Substitutions in a nanobody directed at a Nocardioides acyl carrier protein

The target was an acyl carrier protein from Nocardioides, or possibly one domain of it.

Target sequence: MTENGRERIERILVQEWSELLPEATVEPSSNIFALGAHSLMIGRIASRCRARHGIDLEFAAFFELPVIRDLARSAAERAAAS

Starting nanobody, numbered sequentially rather than by an antibody scheme: QVQLVESGGGLVQPRGSLRLSCAASGFLADLIFVSWYRQAPGKEREMVSTILISGGIANYSDSVKGRFTISRDNAKNTVYLHMNSLKPEDTAVYYCNAHRDDYSPWGQGTQVTVSS

Computed backbone of the complex, before any changes:
Amino acid sequence: MTENGRERIERILVQEWSELLPEATVEPSSNIFALGAHSLMIGRIASRCRARHGIDLEFAAFFELPVIRDLARSAAERAAAS
Amino acid sequence: QVQLVESGGGLVQPRGSLRLSCAASGFLADLIFVSWYRQAPGKEREMVSTILISGGIANYSDSVKGRFTISRDNAKNTVYLHMNSLKPEDTAVYYCNAHRDDYSPWGQGTQVTVSS
């Protein structure tokens, strides 16, 4: 396997946020609140990650780790521990 | 529907402290999260801190992490920004911005000036 779970989740989050924010440049270093995320977007990202990619993200996790790369790292660590 | 009023700005010396308040006209508990932003002269507005109203989980930009603390008091319908170890580069108009679904009202701002 050449892509680790962190890199996979990071790519997915960038993709999903880019779809909701077509006017923004979304990068792994992006802070979603600096991009102007509102509550409905966060809920939709969490729902899409679960439905499309099998990734479970709690709503509160986006507030604990607002930078995409940090959230992806944390999510990958949680998945490996379970 | 919700109006926000910032207060507590002022002139402060370097390494000083200030507490900003963002008072909501309605129930704070009806909001999902509140953010503080700031805008210095000639610069774009930047995110400072965000707090999730349910549970009080907070985050901070790198430029203020360790120096600023955001908090909320649902009984007073107010969000606070406690600013410590202030630097001249913290000089800006500070705005609060509330979020309820896709409704995101802004306050009018409060000026913070850190002298040299």

Every structure and outcome described here came from a computer prediction, and none was measured in the laboratory.

The first design carried D102→L in the nanobody's CDR3 and was expected to be a stronger binder than the starting sequence. The aspartate had rested against target L40, whereas the leucine only grazed target H38, and binder D101 lost its backbone hydrogen bond to target S39. These contacts did not explain the gain, though removing a charge from beside a hydrophobic side chain may have helped. This design became the reference, the best so far and the basis for further substitutions.

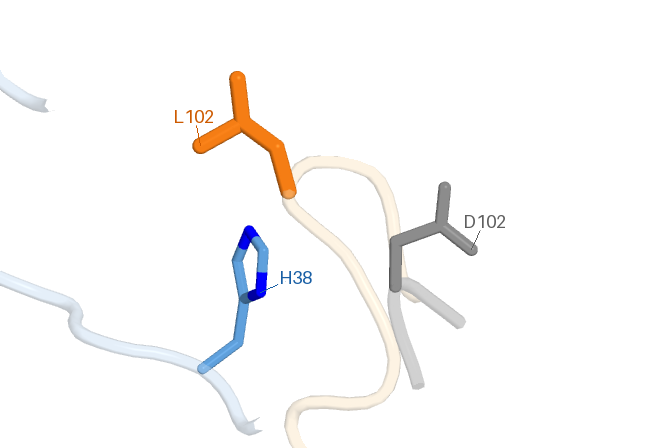
D102→L near target H38, with the old binder laid onto the new pose; in close-ups the old side chain is gray, the new one orange and the target's residues blue. These views use one predicted model apiece and draw its polar contacts as dashes; the description keeps to bonds found in a majority of the models.

Combining L52→K in CDR2 with L102→F in CDR3 was predicted to be severely damaging. Binder L52 had lain against target A60 and F63, while L102 had only brushed target H38. The variant could not be placed reliably on the target, so there were no new contacts to interpret. A charged lysine would plausibly suit that nonpolar patch poorly, but the two substitutions could not be judged separately.

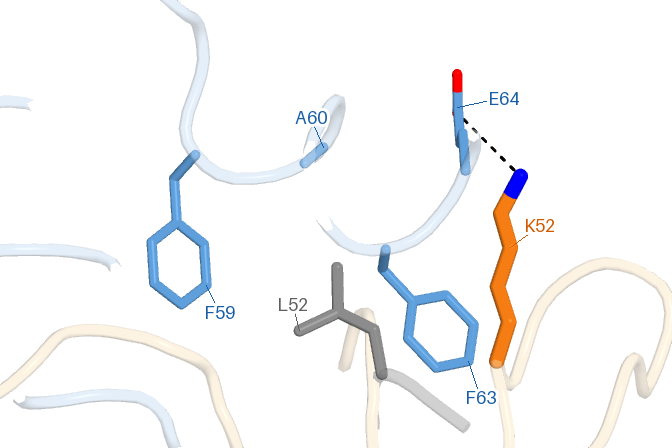
L52→K, with target F59, A60, F63 and E64.

N59→Y together with L102→H was far inferior by the score, and its binding position was uncertain. In the reference, N59 of CDR2 touched target F33 and P66 and formed a hydrogen bond to the backbone of target F63. Tyrosine is much larger and holds its polar group farther out, so it might have been unable to keep that bond. The histidine, replacing a leucine with little target contact, could also have contributed.

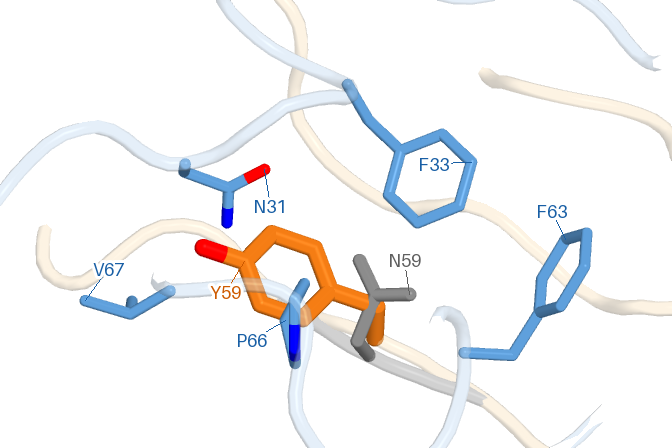
N59→Y laid onto the earlier design's pose, with target N31, F33, F63, P66 and V67.

The design with I57→E and L102→A was expected to be a much weaker binder. Binder I57, in CDR2, had sat against target F63 and E64. A glutamate there would put a negative charge beside both an aromatic ring and another acid, which is usually unfavorable. That remained an inference, since no dependable complex emerged and position 102 had been shortened at the same time.

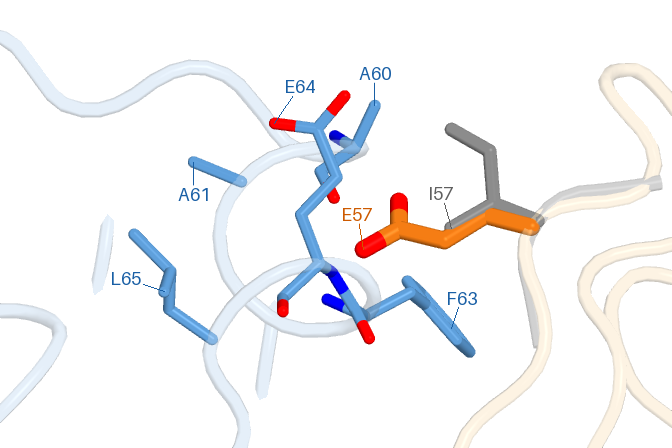
I57→E laid onto the earlier design's pose, with target A60, A61, F63, E64 and L65.

On its own, D101→P in CDR3 was predicted to be damaging. The aspartate had been in faint contact with target H38, and the proline made similarly faint contact with target S39 and L40. Farther away, binder T50 lost its contact with target F63, and binder L52 lost target A60. Proline restricts the backbone, so a change in loop shape may have disturbed how the rest of the nanobody sat.

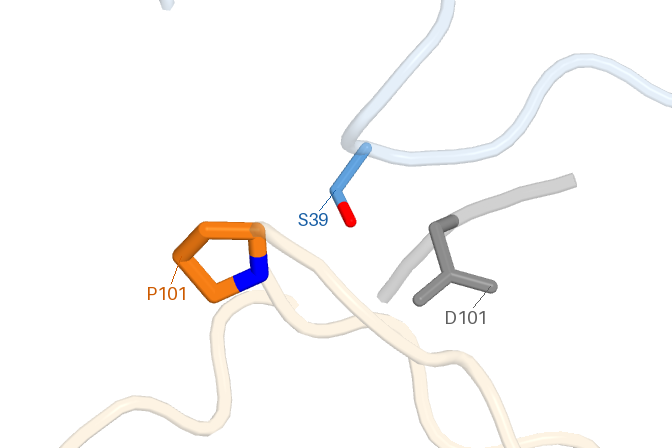
D101→P near target S39, with the old binder laid onto the new pose.

L52→S alone gave a design that was far inferior by the score. Serine is small and polar, and could hardly cover target A60 and F63 as leucine had. The prediction no longer settled on a credible arrangement of the two proteins. With nothing else changed, this suggested that the interface depended heavily on the side chain at binder position 52.

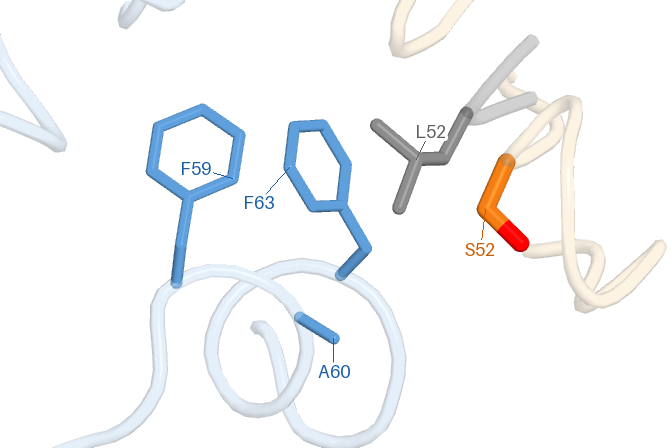
L52→S, with target F59, A60 and F63.

T50→L in CDR2, paired with R100→S in CDR3, was predicted to be highly damaging, and the way it bound was left unresolved. Binder T50 had touched both target F33 and target F63, whereas R100 had only skimmed target S39. Leucine might have been too bulky for the threonine's place against those rings. Losing the arginine could also have mattered, for example by altering the loop.

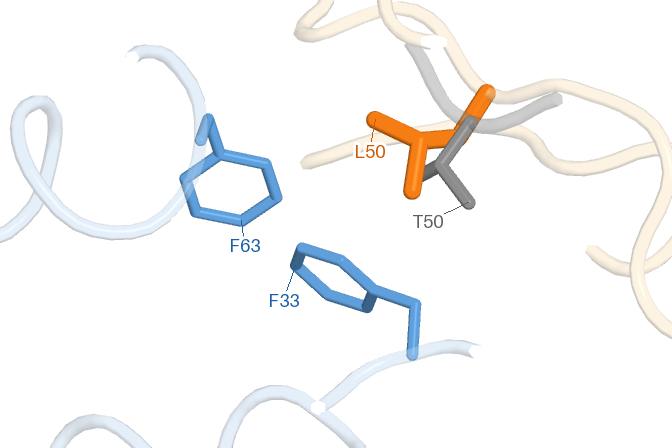
T50→L, with target F33 and F63.

With L52→I as its only substitution, the next design was expected to bind much more weakly. It had no trustworthy placement on the target, although isoleucine matches leucine in size and is similarly hydrophobic. Isoleucine branches one carbon closer to the backbone, which changes both its outline and its preferred conformations. The fit against target A60 and F63 therefore seemed to require a particular shape as well as nonpolar character.

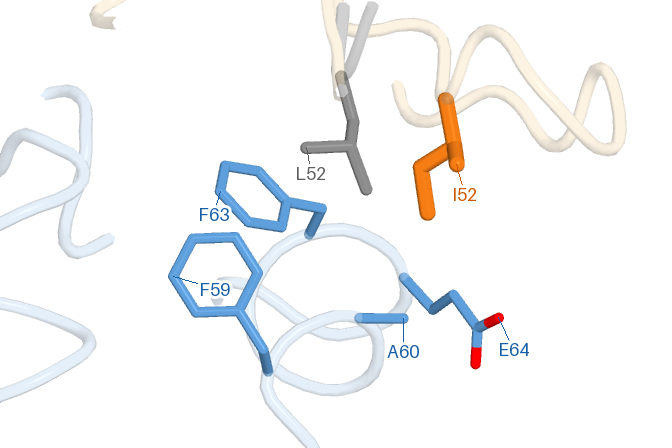
L52→I, with target F59, A60, F63 and E64.

G55→R in CDR2 and H99→N in CDR3 were together predicted to be strongly advantageous. The glycine had made no consistent target contact, and the arginine reached just far enough to brush target A60. The asparagine stayed against target H38, as the histidine had, while binder framework residue Y37 lost its hydrogen bond to the backbone of target F33. A smaller polar side chain may have fitted better beside H38, but the contacts did not account for so large a gain, and neither substitution was tested alone. Both were carried forward in the new reference.

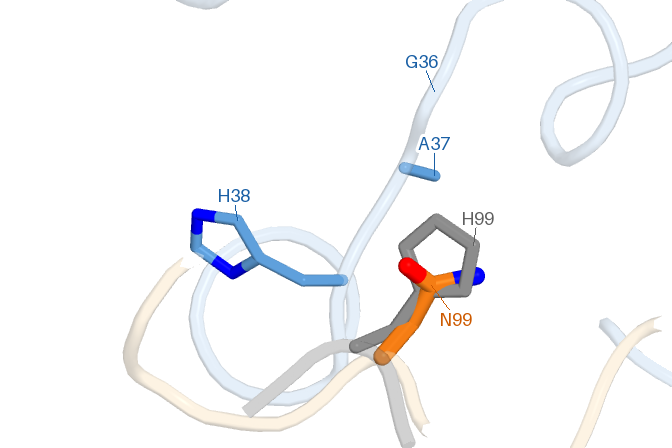
H99→N, with target G36, A37 and H38.

Against this reference, L52→Q with R100→K was far inferior by the score and yielded no reliable complex. Binder L52 had now been touching target F59 as well as A60 and F63, and glutamine would bring a polar amide into that hydrophobic group. The lysine kept the positive charge at a position that only grazed target S39. Given the serine and isoleucine results, position 52 was the likelier cause, though this design did not isolate it.

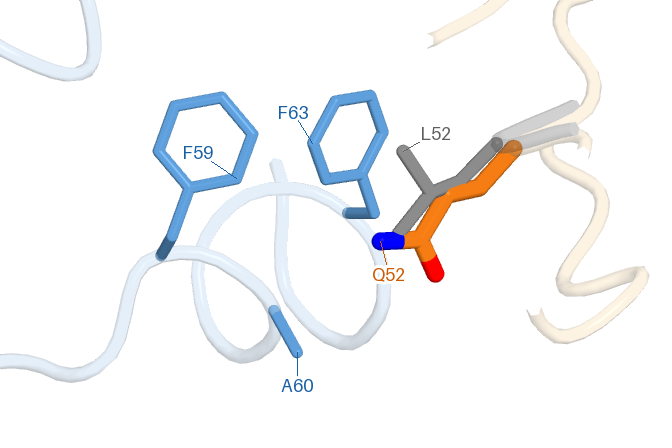
L52→Q, with target F59, A60 and F63.

The pair L52→Y and N59→W was expected to make a much weaker binder. It put large aromatic side chains at two CDR2 positions that both contacted target F63, and tryptophan removed the amide of N59, which had been hydrogen-bonded to that residue's backbone. Crowding was a reasonable guess, but the predicted placement was too uncertain to show it.

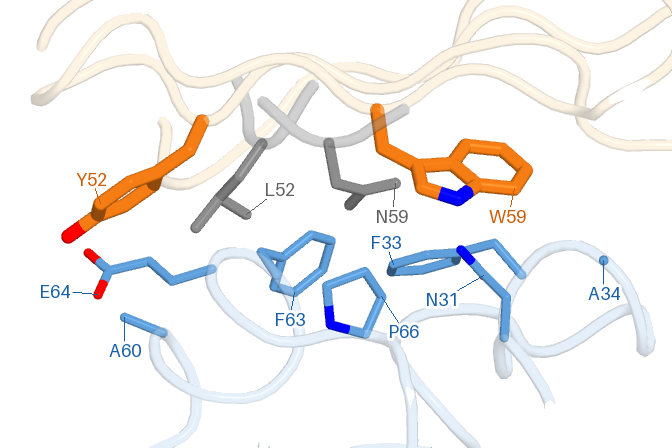
N59→W and L52→Y, with target N31, F33, A34, A60, F63, E64 and P66.

In CDR1, I32→L with F33→Y was predicted to be very damaging. Binder I32 had touched target S39 and F59, and the leucine kept only F59. Binder F33 had nestled among target F33, H38, S39 and F63. The tyrosine kept S39 and F63 and added a hydrogen bond to the S39 backbone, but lost target F33 and H38. Binder L52 also slipped away from target F59. The new hydrogen bond apparently did not make up for the lost packing, whichever substitution was responsible.

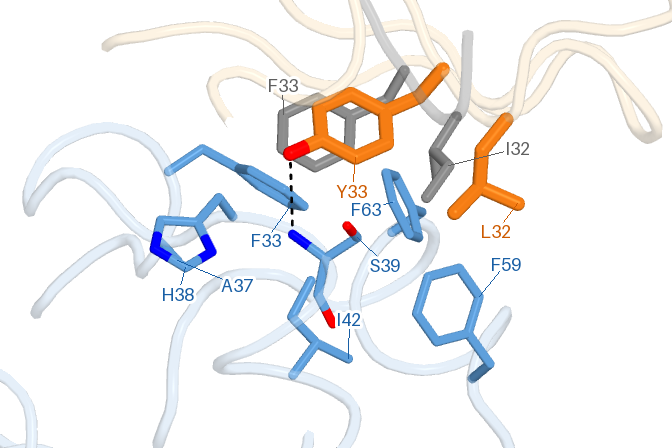
F33→Y and I32→L, with target F33, A37, H38, S39, I42, F59 and F63.

I32→F with L102→N was inferior by the score. The phenylalanine retained the isoleucine's contacts with target S39 and F59. The asparagine formed a hydrogen bond to target H38, where the leucine had made no consistent contact in this reference. The contacts alone did not explain the decline. An exposed hydrogen bond often adds little, however, because both partners give up bonds to water to form it.

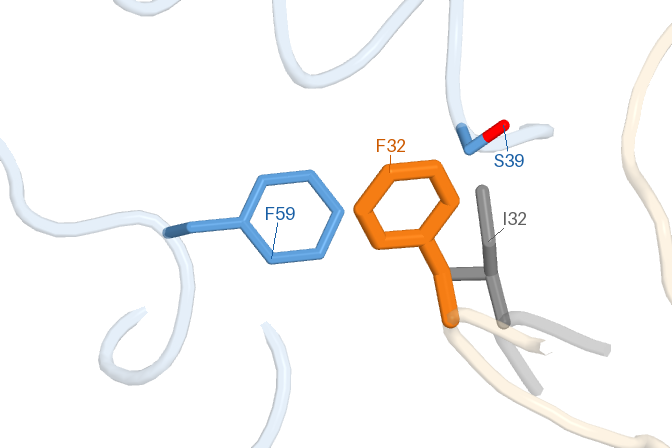
I32→F, with target S39 and F59.

The single substitution R100→P was expected to give a weaker binder. A light contact with target S39 was exchanged for light contacts with target G36 and H38. Since neither side chain engaged the target much, the cost may have come from constraining the CDR3 backbone or from removing the positive charge.

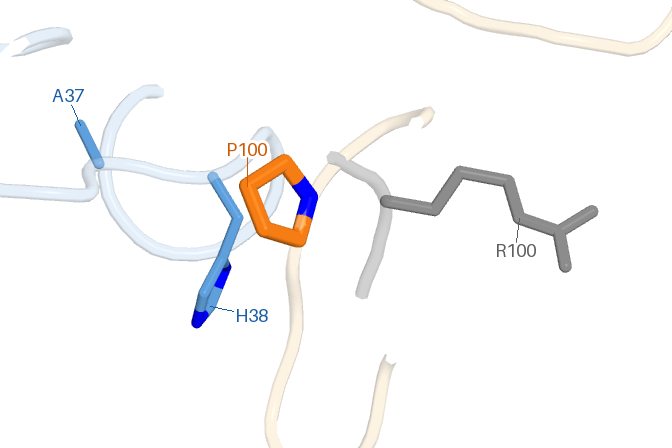
R100→P near target A37 and H38, with the old binder laid onto the new pose.

L31→F in CDR1 with D101→E in CDR3 was superior by the score. Neither residue at binder position 31 touched the target consistently. At position 101, the aspartate had only brushed target H38, whereas the glutamate lay against target L40 and made a hydrogen bond to target S39 through its own backbone. Binder L102 gained contact with target L40, and binder Y37 recovered its bond to the target F33 backbone, although binder L52 lost target F59. The longer acid may have helped CDR3 settle, but an indirect effect of F31 could not be excluded. This design became the reference.

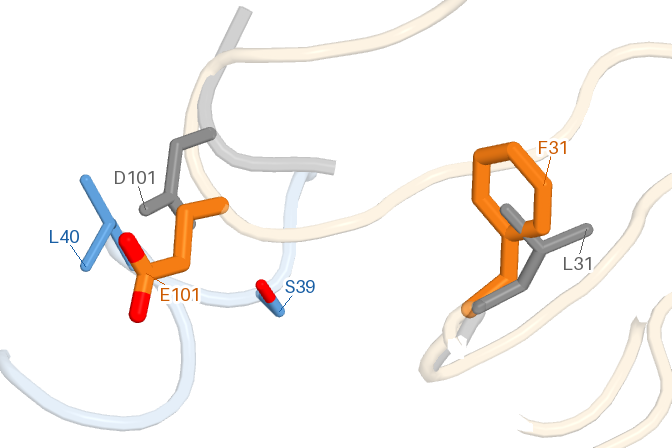
D101→E and L31→F, with target S39 and L40.

Introducing both L52→F and I57→F was predicted to be heavily damaging. Binder F52 kept target A60 and F63 and added F59, while binder F57 kept target F63 and E64. Binder I32 also reached target F63, but T50 lost it, and L102 lost target H38. The larger rings may have wedged the surfaces into a poorer overall fit, even while preserving their own contacts.

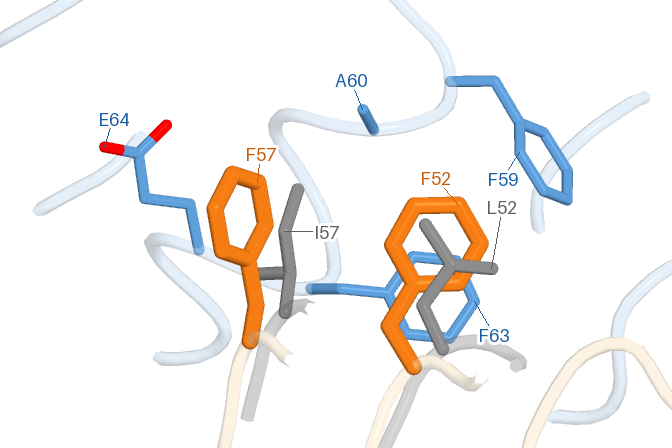
L52→F and I57→F, with target F59, A60, F63 and E64.

By itself, I57→N was expected to make a much weaker binder, with no convincing position on the target. Asparagine is not far from isoleucine in size, but would offer a polar amide where a hydrocarbon had met target F63 and E64. Together with the paired glutamate and phenylalanine designs, this suggested that position 57 needed a nonpolar side chain of moderate bulk.

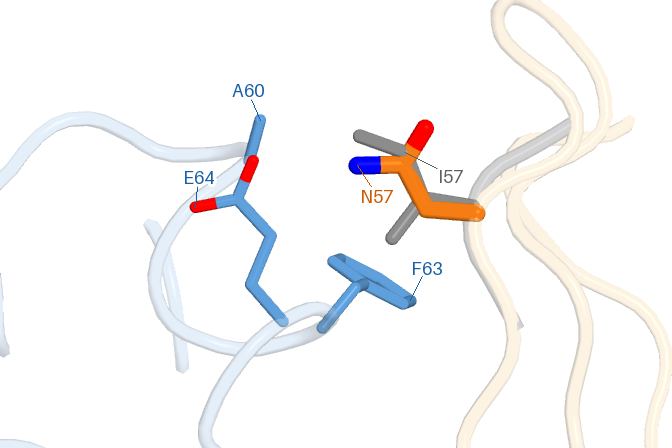
I57→N laid onto the earlier design's pose, with target A60, F63 and E64.

F33→M with L52→N was far inferior by the score, and the nanobody shifted on the target. The methionine touched target A60 and F63, giving up the phenylalanine's contacts with target F33, H38 and S39. The asparagine left target A60 and F63 for a hydrogen bond to target E64. Binder I32 traded target S39 for A60, and binder N99 met target F59. In the framework, Y37 lost its hydrogen bond and M47 lost target A34. Replacing two central hydrophobic residues seemed to have removed what held the original orientation.

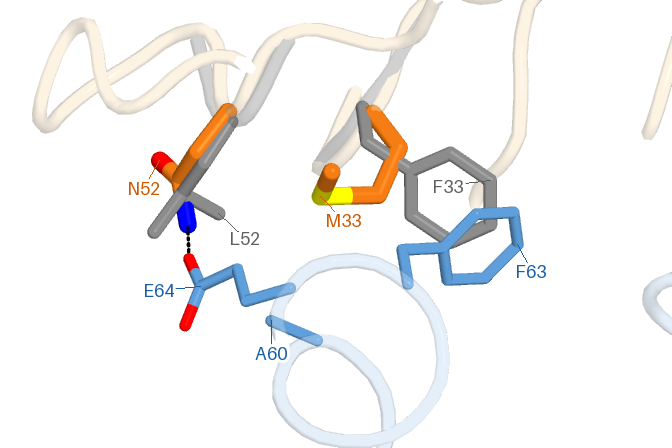
F33→M and L52→N near target A60, F63 and E64, with the old binder laid onto the new pose.

The best design overall carried L31→F, G55→R, H99→N, D101→E and D102→L. It was expected to be a much stronger binder than the starting nanobody, and its interface was predicted with confidence.

Final sequence: QVQLVESGGGLVQPRGSLRLSCAASGFLADFIFVSWYRQAPGKEREMVSTILISRGIANYSDSVKGRFTISRDNAKNTVYLHMNSLKPEDTAVYYCNANRELYSPWGQGTQVTVSS

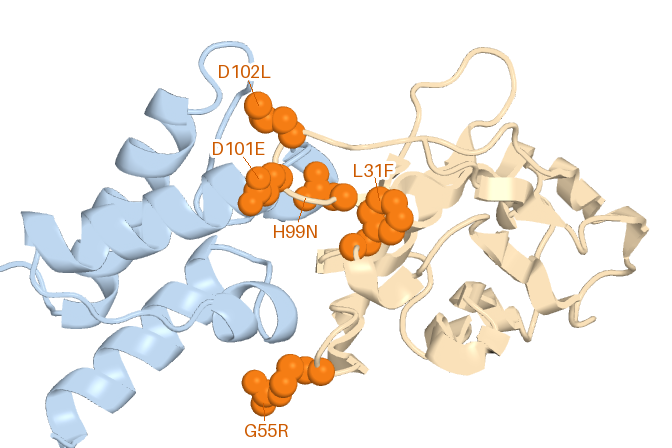
The whole final complex, with the target pale blue, the binder pale orange and the side chains that differ from the start shown as orange spheres.

The predictions favored a closely fitted, largely hydrophobic surface over target F33, F59, A60 and F63. On the binder, that meant leucine at 52 and isoleucine at 57, the positions with the clearest evidence from single substitutions. It also meant keeping I32, F33, the small T50, and N59 with its bond to the target F63 backbone, although these were only changed in pairs. Framework residues Y37 and M47, never varied, completed the contact around target F33 and A34.

Along target H38, S39 and L40, the predictions favored a mixed CDR3 surface. In the final design, the small polar N99 lay against H38 and hydrogen-bonded to both the side chain and backbone of S39. E101 bonded to S39 through its backbone and touched L40, while the nonpolar L102 covered H38 and L40. The predictions disfavored proline at binder positions 100 and 101, and designs with polar, charged or bulkier residues at 52 and 57. Even a change of branching at 52 was costly, so they favored leaving that core intact and making changes around its edge.